Client: What surface does the binder cover on this target, an ASCH domain-containing protein from Pyrobaculum?

The target: MVKSRSTSDVEENPPPSRRYILMSIKPRFGWEILSGRKKYELRRLAGPLVEPGDVVYLYFTKPTAAVAGRFTAGVVFVAPPSNIPQLLAELGDVGVGGEDMEYVRGARYAMLIQVREHAQCRAPVKLSDLGLRPPPSYRRLDRYMGARLDELCEPPPKPGT

The starting minibinder: MSPEEKRREFEKRLKQAEFFLGIALADPELSAETIRDILRIHIRNIFPDMSDEEVEELLEELVREVEEAGDDVEEGVRRVLRRFAEMFRRRQ

Here is the predicted structure of the unmutated complex.
Amino acid sequence: MVKSRSTSDVEENPPPSRRYILMSIKPRFGWEILSGRKKYELRRLAGPLVEPGDVVYLYFTKPTAAVAGRFTAGVVFVAPPSNIPQLLAELGDVGVGGEDMEYVRGARYAMLIQVREHAQCRAPVKLSDLGLRPPPSYRRLDRYMGARLDELCEPPPKPGT
Amino acid sequence: MSPEEKRREFEKRLKQAEFFLGIALADPELSAETIRDILRIHIRNIFPDMSDEEVEELLEELVREVEEAGDDVEEGVRRVLRRFAEMFRRRQ
């Protein structure tokens, strides 16, 4: 396939790539996200930063052991854990408390990630079916694997307008 | 959103950026790569509809501003906030 193409014709540019994160989460906390009770997710800064607009796929750890849903990251705050309590006080009751704070204890920085557009997958997606391993906390996915998860998860659209 | 609501939201995000960038830029143990990522996060917080290309263009400007301020953290933050304010005005 070596035919040249005219650059003046309609060029099929790829759509802007979505950015994808695969994040491990205990099922209890994962269901708090997918129910809307947990409006922010708190993580240690232990790798690439999650950015506003990232699509975050949630791998629910055992016993579920599958991707069960996703959310879109909204506003992201990057701060030492000592600054998080005051930020949470300003945000109000957002489903982040002492148990979440224990996970960031001792880190130099944490991310407080707003949960937007959460959605459950139509059916759980096993990572082994994709040749992926569960991340220790979270990691970035390439866009091809992210698009594959979009297909397999098939989250229903949000109700209403 | 009304113009007044947009301005209030911008001012809120600008105050947040001032506070958290002040902490990050004062930390000598953060890598240049991490500082760049934190700057990108603030661009996206403030301008959620900005294209990826525009985000990277603004990011390169902000990195230059911080580098030119050197060890003067307060000046670095002030330069970044000024660039955010200039960009907000352009997008009115």
């Amino acid at each position: 396939m070596v035919k040249s193409r005219s650059t003046s014709d309609v060029e099929e540019n790829p759509p802007p790539s979505r950015r994808y994160i695969l994040m491990s989460i205990k099922p209890r906390f994962g269901w708090e996200i997918l129910s809307g009770r947990k409006k922010y997710e708190l993580r240690r800064l232990a790798g690439p930063l999650v950015e506003p607009g990232d699509v975050v796929y949630l791998y629910f750890t055992k016993p579920t052991a599958a991707v069960a849903g996703r959310f879109t990251a909204g506003v992201v705050f990057v701060a030492p854990p000592s600054n998080i309590p005051q930020l949470l006080a300003e945000l109000g009751d957002v489903g982040v408390g002492g148990e979440d704070m224990e996970y960031v204890r001792g880190a130099r920085y944490a991310m407080l990630i707003q949960v937007r557009e959460h959605a459950q997958c139509r059916a759980p997606v096993k990572l082994s079916d994709l040749g992926l391993r569960p991340p220790p906390s979270y990691r970035r996915l390439d866009r091809y694997m992210g698009a594959r998860l979009d297909e397999l998860c098939e989250p229903p659209p949000k109700p209403g307008t | 959103m009304s113009p007044e609501e947009k301005r209030r939201e911008f001012e809120k995000r600008l105050k947040q950026a001032e506070f958290f960038l002040g902490i990050a830029l004062a930390d000598p143990e953060l890598s240049a790569e991490t500082i760049r990522d934190i700057l990108r996060i603030h661009i996206r917080n403030i301008f959620p509809d900005m294209s990826d290309e525009e985000v990277e263009e603004l990011l390169e400007e902000l990195v230059r501003e911080v580098e030119e301020a050197g060890d003067d953290v307060e000046e670095g933050v002030r330069r970044v906030l000024r660039r955010f304010a200039e960009m907000f005005r352009r997008r009115q």

Consultant: Its first two helices and their connecting loop cover a largely hydrophobic strand, target Val75 to Ala79, flanked by loops bearing Glu51, Arg108 and Tyr109. All structures and outcomes here are computed, not measured.

Client: Take Phe20Tyr with Ile38Asp. Binder Phe20 rests on target Phe77 and Ala79, and Ile38 on target Val78.

Consultant: This is a far poorer predicted binder, with no reliable placement. Both mutations bring polar groups to hydrophobic contacts, and burying aspartate's charge is probably especially costly.

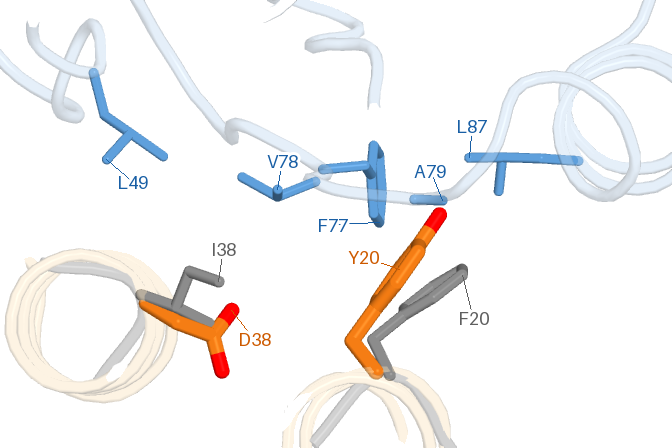
Phe20Tyr and Ile38Asp near target Phe77, Val78 and Ala79, with old side chains gray, new ones orange and target residues blue. In every panel, a dashed line is a polar contact in that particular model; the text goes by what most predictions agree on, which may be fewer bonds.

Client: What about Arg40Phe? The arginine forms a salt bridge with target Glu51.

Consultant: Computed binding drops sharply, and the binder's position becomes uncertain. A phenyl ring cannot pair with a carboxylate, which likely explains the loss.

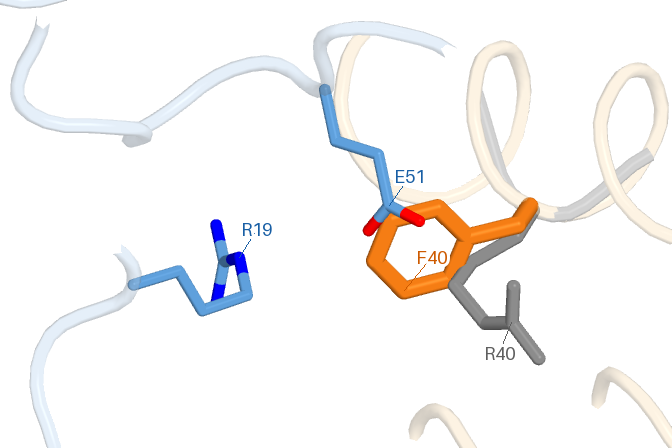
Arg40Phe beside target Arg19 and Glu51.

Client: And Arg13Phe with Phe20His? The original residues touch target Val75 and the Phe77/Ala79 patch, respectively.

Consultant: The mutant ranks worse and docks differently, with Phe13 on target Arg122 and His20 on target Trp31. Polar histidine may hold the original patch less well, though either mutation could be responsible.

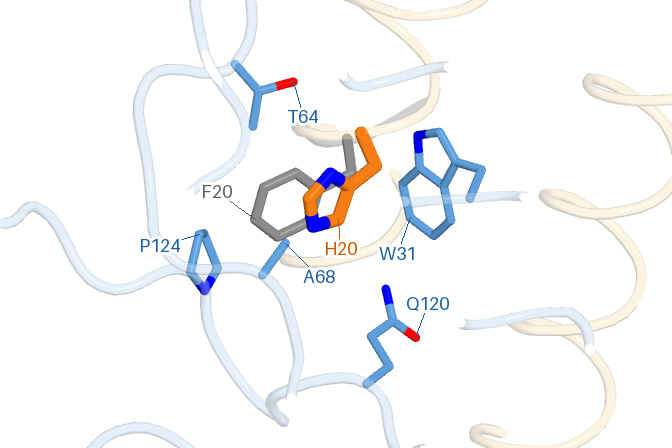
Phe20His with target Trp31, Thr64 and Ala68.

Client: How does His42Asn fare? That histidine has no stable contact with the target.

Consultant: It is markedly inferior by the score. Asn42 makes no lasting contact either, while binder Phe19 picks up target Asn83. The contacts leave the drop unexplained.

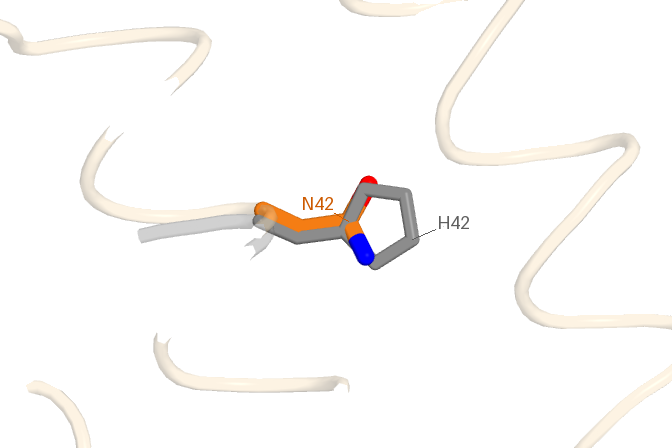
His42Asn, with no target residue close enough to draw.

Client: Consider Arg44Lys with Leu62Ala. Arg44 pairs with target Glu51 and touches Pro52 and the like-charged Arg19; Leu62 has no steady target partner.

Consultant: Computed binding goes up, making this the running best. Lys44 keeps Glu51 and Pro52 and, though still near Arg19, stops pressing against it. Ala62 stays off the interface. Binder Glu29 and Asp52 lose their salt bridges to target Arg108 and Arg19. Less crowding of positive charges may help, but neither mutation can be credited separately.

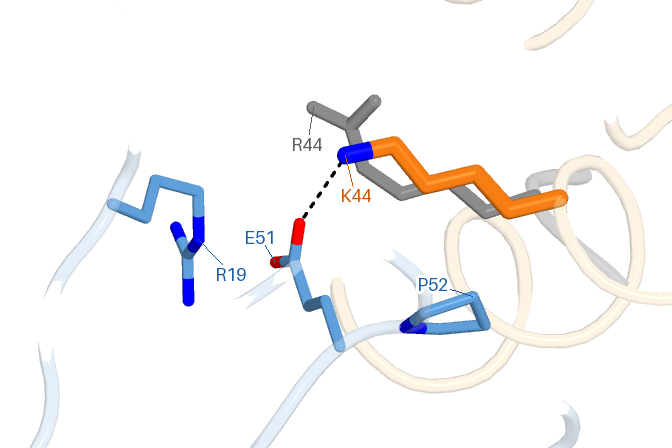
Arg44Lys among target Arg19, Glu51 and Pro52.

Client: On that background, what does His42Tyr do, replacing the histidine that lacks a target contact?

Consultant: It gives a better predicted binder and joins the running best. Tyr42 hydrogen-bonds to the backbone of target Val78, while binder Phe20 gains target Asn83 and Asp27 nestles against target Tyr109. The longer aromatic side chain apparently reaches a strand edge that histidine and asparagine miss.

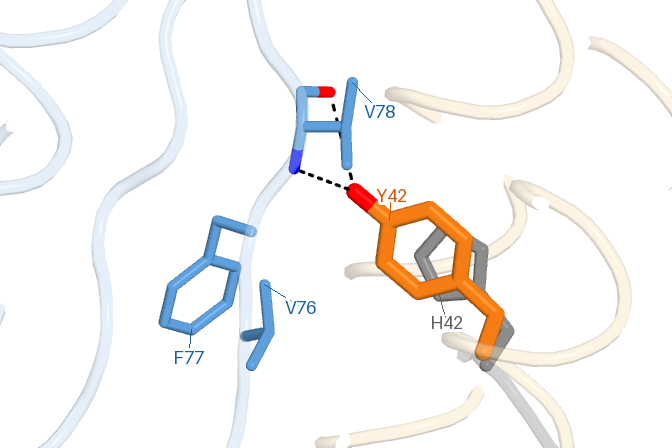
His42Tyr alongside target Val76, Phe77 and Val78.

Client: What of Glu9Leu with Gln16Glu? Glu9 makes no regular target contact, and Gln16 lies against target Phe77.

Consultant: The mutant ranks about the same, so the running best stands. Leu9 finds no partner, and Glu16 still meets Phe77, presumably because its shape resembles glutamine's.

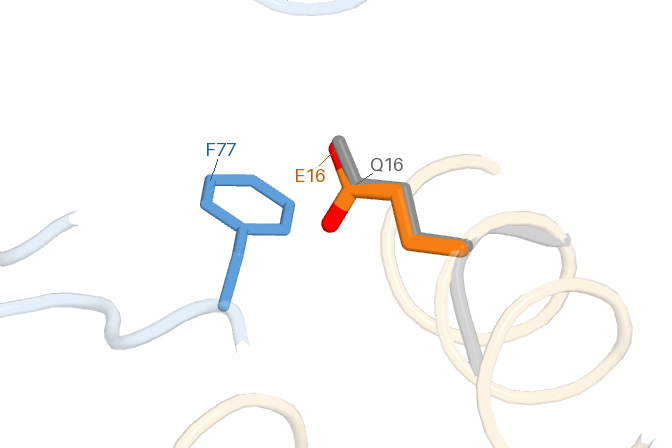
Gln16Glu next to target Phe77.

Client: Suppose we combine Tyr42Leu and Asn45Leu. Tyr42 bonds to the target backbone at Val78; Asn45 does so at Val76 and also touches Val75.

Consultant: Computed binding falls steeply. The binder sits differently, with Leu45 on target Gln120 and Arg122 and Leu42 unengaged. Leucine side chains cannot hydrogen-bond, so the pair probably releases the strand edge.

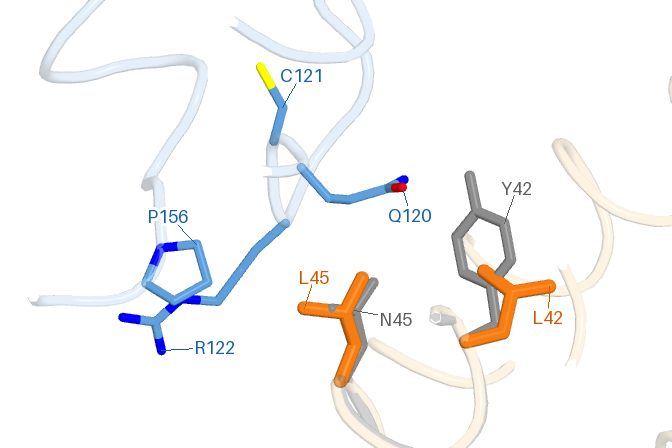
Asn45Leu and Tyr42Leu with target Gln120, Cys121 and Arg122.

Client: How about Phe20Tyr with Leu30Ala? Phe20 now contacts target Phe77, Ala79, Asn83 and Leu87, and Leu30 leans on target Tyr109.

Consultant: That ranks far worse. Tyr20 keeps all but Asn83, while Ala30 no longer reaches Tyr109. The lost hydrophobic contact, an awkward hydroxyl, or both could be the cause.

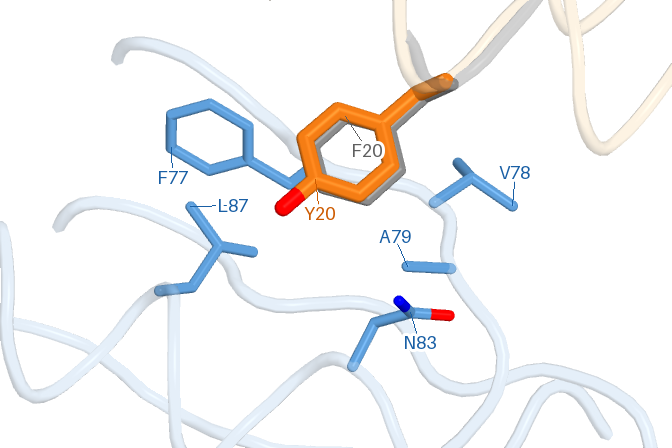
Phe20Tyr near target Phe77, Ala79, Asn83 and Leu87.

Client: And Arg13Val with Ala24Tyr? Arg13 lies on target Val75, while Ala24 only grazes target Tyr109.

Consultant: The result is inferior by the score. Val13 loses its contact; Tyr24 meets target Val78 and Tyr109 and bonds to the Val78 backbone. Binder Gln16 and Phe20 leave target Phe77, gaining Glu90 and Pro80 respectively, and Asp27 stops leaning on Tyr109. The added bulk may shift the first helix, trading away useful contacts.

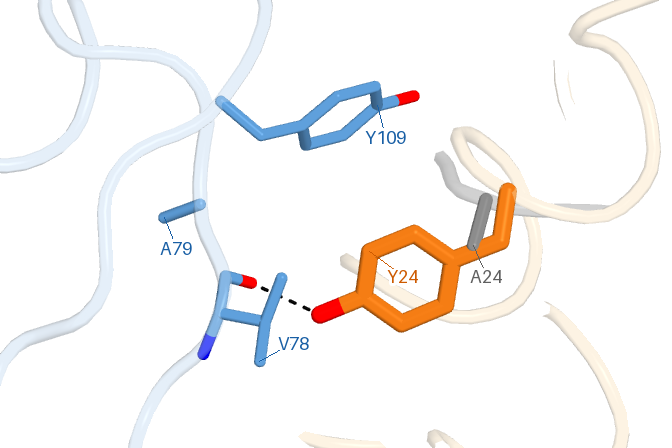
Ala24Tyr beside target Val78, Ala79 and Tyr109.

Client: What does Gln16Glu do alone, where glutamine touches target Phe77?

Consultant: Computed binding is essentially unchanged, and the mutation is not kept. Glu16 retains Phe77, suggesting that this contact does not depend on the amide.

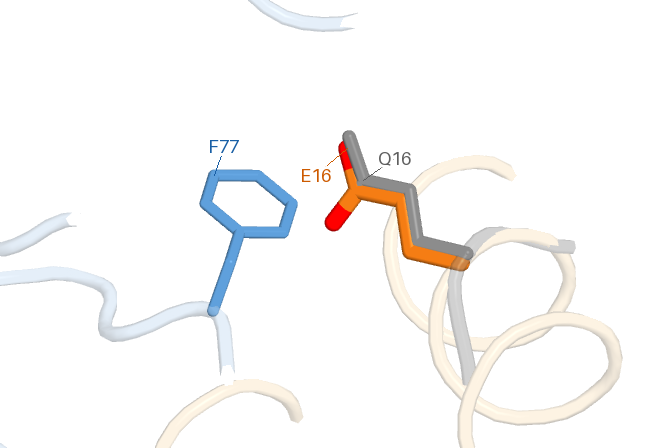
Gln16Glu and target Phe77.

Client: What happens with Ile23Trp? The isoleucine sits against target Pro80.

Consultant: It yields a much poorer predicted binder. Trp23 touches target Pro80 and Asn83; binder Phe19 also gains Asn83, while Phe20 loses it. The large indole probably disturbs the fit of its neighbors.

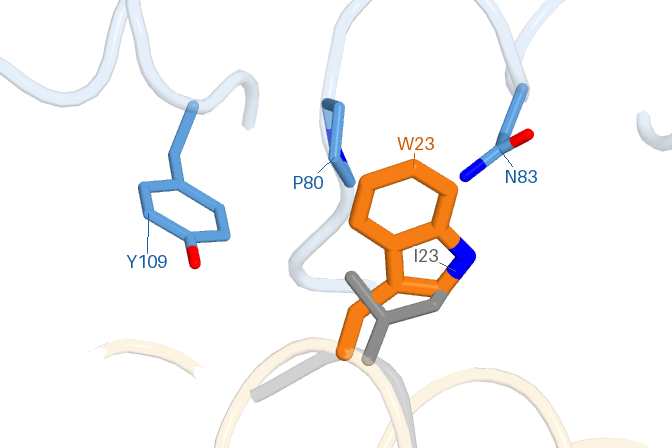
Ile23Trp near target Pro80, Asn83 and Tyr109.

Client: Take Gln16Pro with Ile41Leu. Gln16 meets target Phe77, and Ile41 nestles among target Leu49, Glu51, Pro52 and Val76.

Consultant: This mutant ranks much worse, and no dependable complex emerges. Proline likely disrupts the first helix, and leucine's different branching might fit poorly, but their effects cannot be separated.

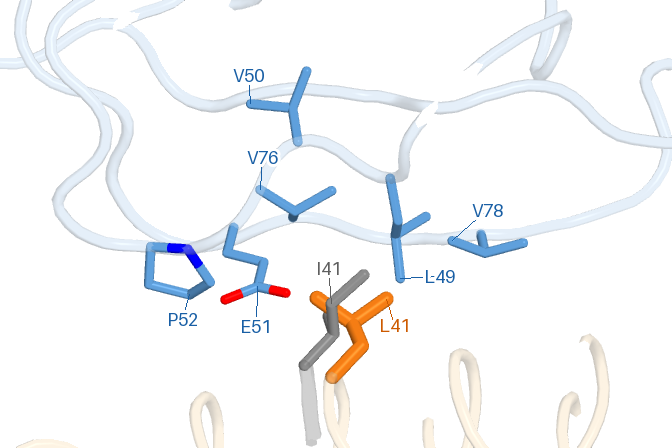
Ile41Leu amid target Leu49, Glu51, Pro52 and Val76.

Client: What about Leu30Met with Lys44Phe? Leu30 touches target Tyr109; Lys44 pairs with target Glu51 and rests on Pro52.

Consultant: Computed binding goes down substantially. Met30 keeps Tyr109, and Phe44 touches Glu51 and Pro52 without the salt bridge. Binder Glu29 regains its bridge to target Arg108, but Asp27 and Arg40 lose close packing with Tyr109 and Glu51, respectively. The missing positive charge is the likeliest cause, though methionine may contribute.

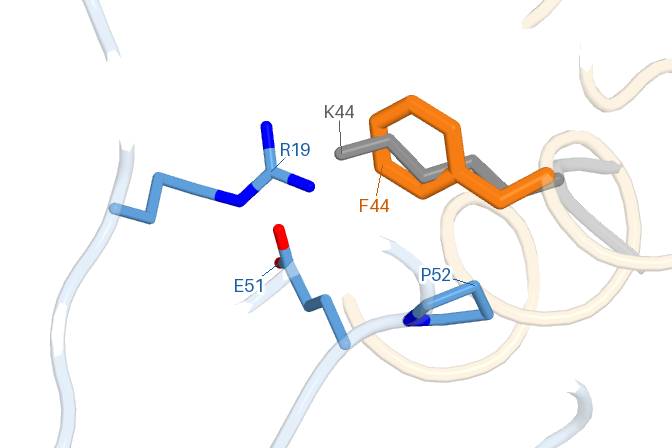
Lys44Phe with target Arg19, Glu51 and Pro52.

Client: And Gln16Met with Asp27Gln? Gln16 lies on target Phe77, while Asp27 forms a salt bridge with target Arg108 and a hydrogen bond with Tyr109.

Consultant: It is far inferior by the score, with no trustworthy binding position. Neutral glutamine cannot replace the charge pair, a plausible explanation, although Met16 is not tested alone.

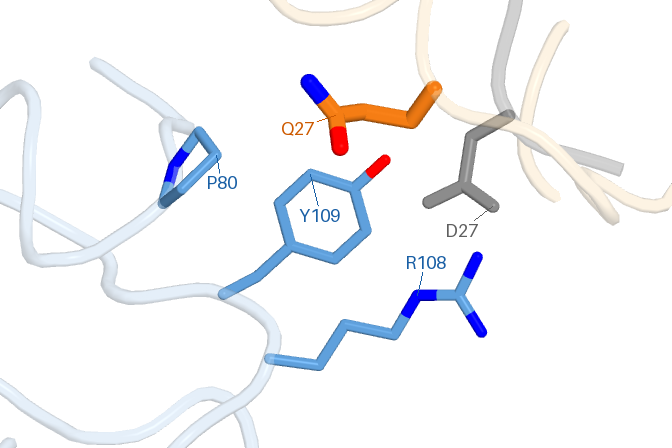
Asp27Gln near target Pro80, Arg108 and Tyr109.

Client: How does Glu9Leu fare by itself, given that glutamate has no steady target partner?

Consultant: It ranks level with the running best and is left out. Binder Tyr42 gains a contact with target Phe77, but Leu9 remains off the interface, probably why its chemistry matters little.

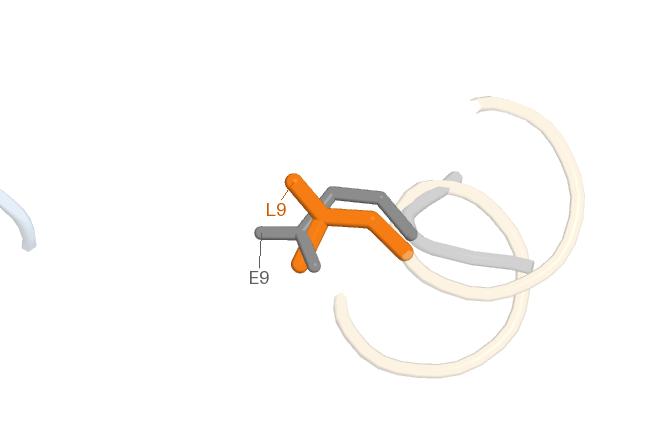
Glu9Leu, with no target residue near enough to show.

Client: What of Gly76Ala, in the binder's fourth helix? The glycine makes no lasting contact with the target.

Consultant: Computed binding hardly moves, so the running best stays. Alanine is also out of contact, and its usual preference for helices brings no evident gain.

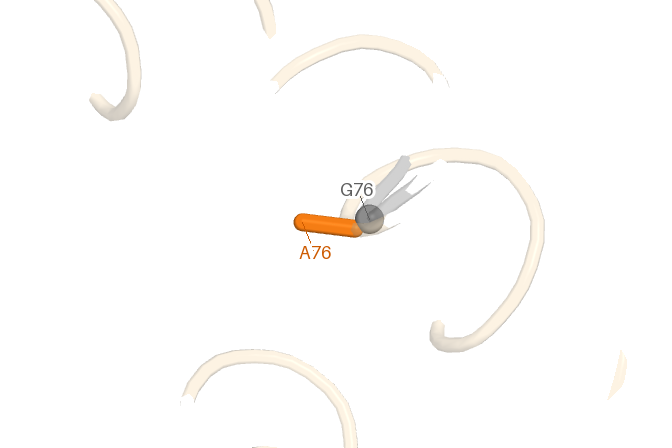
Gly76Ala, with no target residue within drawing range.

Client: Which design comes out best overall?

Consultant: The one carrying Arg44Lys, Leu62Ala and His42Tyr. It is a far better predicted binder than the start, with a confidently modelled interface.

Its sequence: MSPEEKRREFEKRLKQAEFFLGIALADPELSAETIRDILRIYIKNIFPDMSDEEVEELLEEAVREVEEAGDDVEEGVRRVLRRFAEMFRRRQ

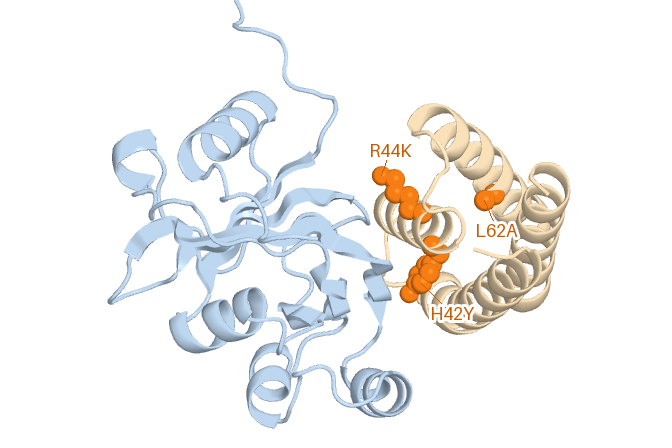
The final complex, with the target pale blue, the binder pale orange and the changed side chains as orange spheres.

Client: So what does this target want from a binder?

Consultant: The predictions favor hydrophobic cover over the target's strand, with hydrogen bonds along its edge. Binder Phe20, Ile38 and Ile41 supply the cover, while Tyr42 and Asn45 bond to the backbone of target Val78 and Val76. Ile23 and Leu30 add medium-sized hydrophobic contacts with target Pro80 and Tyr109. At the flanks, they favor positive residues at binder positions 40 and 44 for target Glu51, and aspartate at 27 for target Arg108 and Tyr109. Binder position 16 accepts glutamine or glutamate, and the mutations at 9 and 76 make little difference.

They disfavor tryptophan at binder position 23, asparagine at 42 and phenylalanine at 40. On weaker evidence from paired mutations, also avoid polar replacements at 20 and 38, bulk at 24, proline in the first helix, and giving up the backbone hydrogen bonds or the charges at 27 and 44.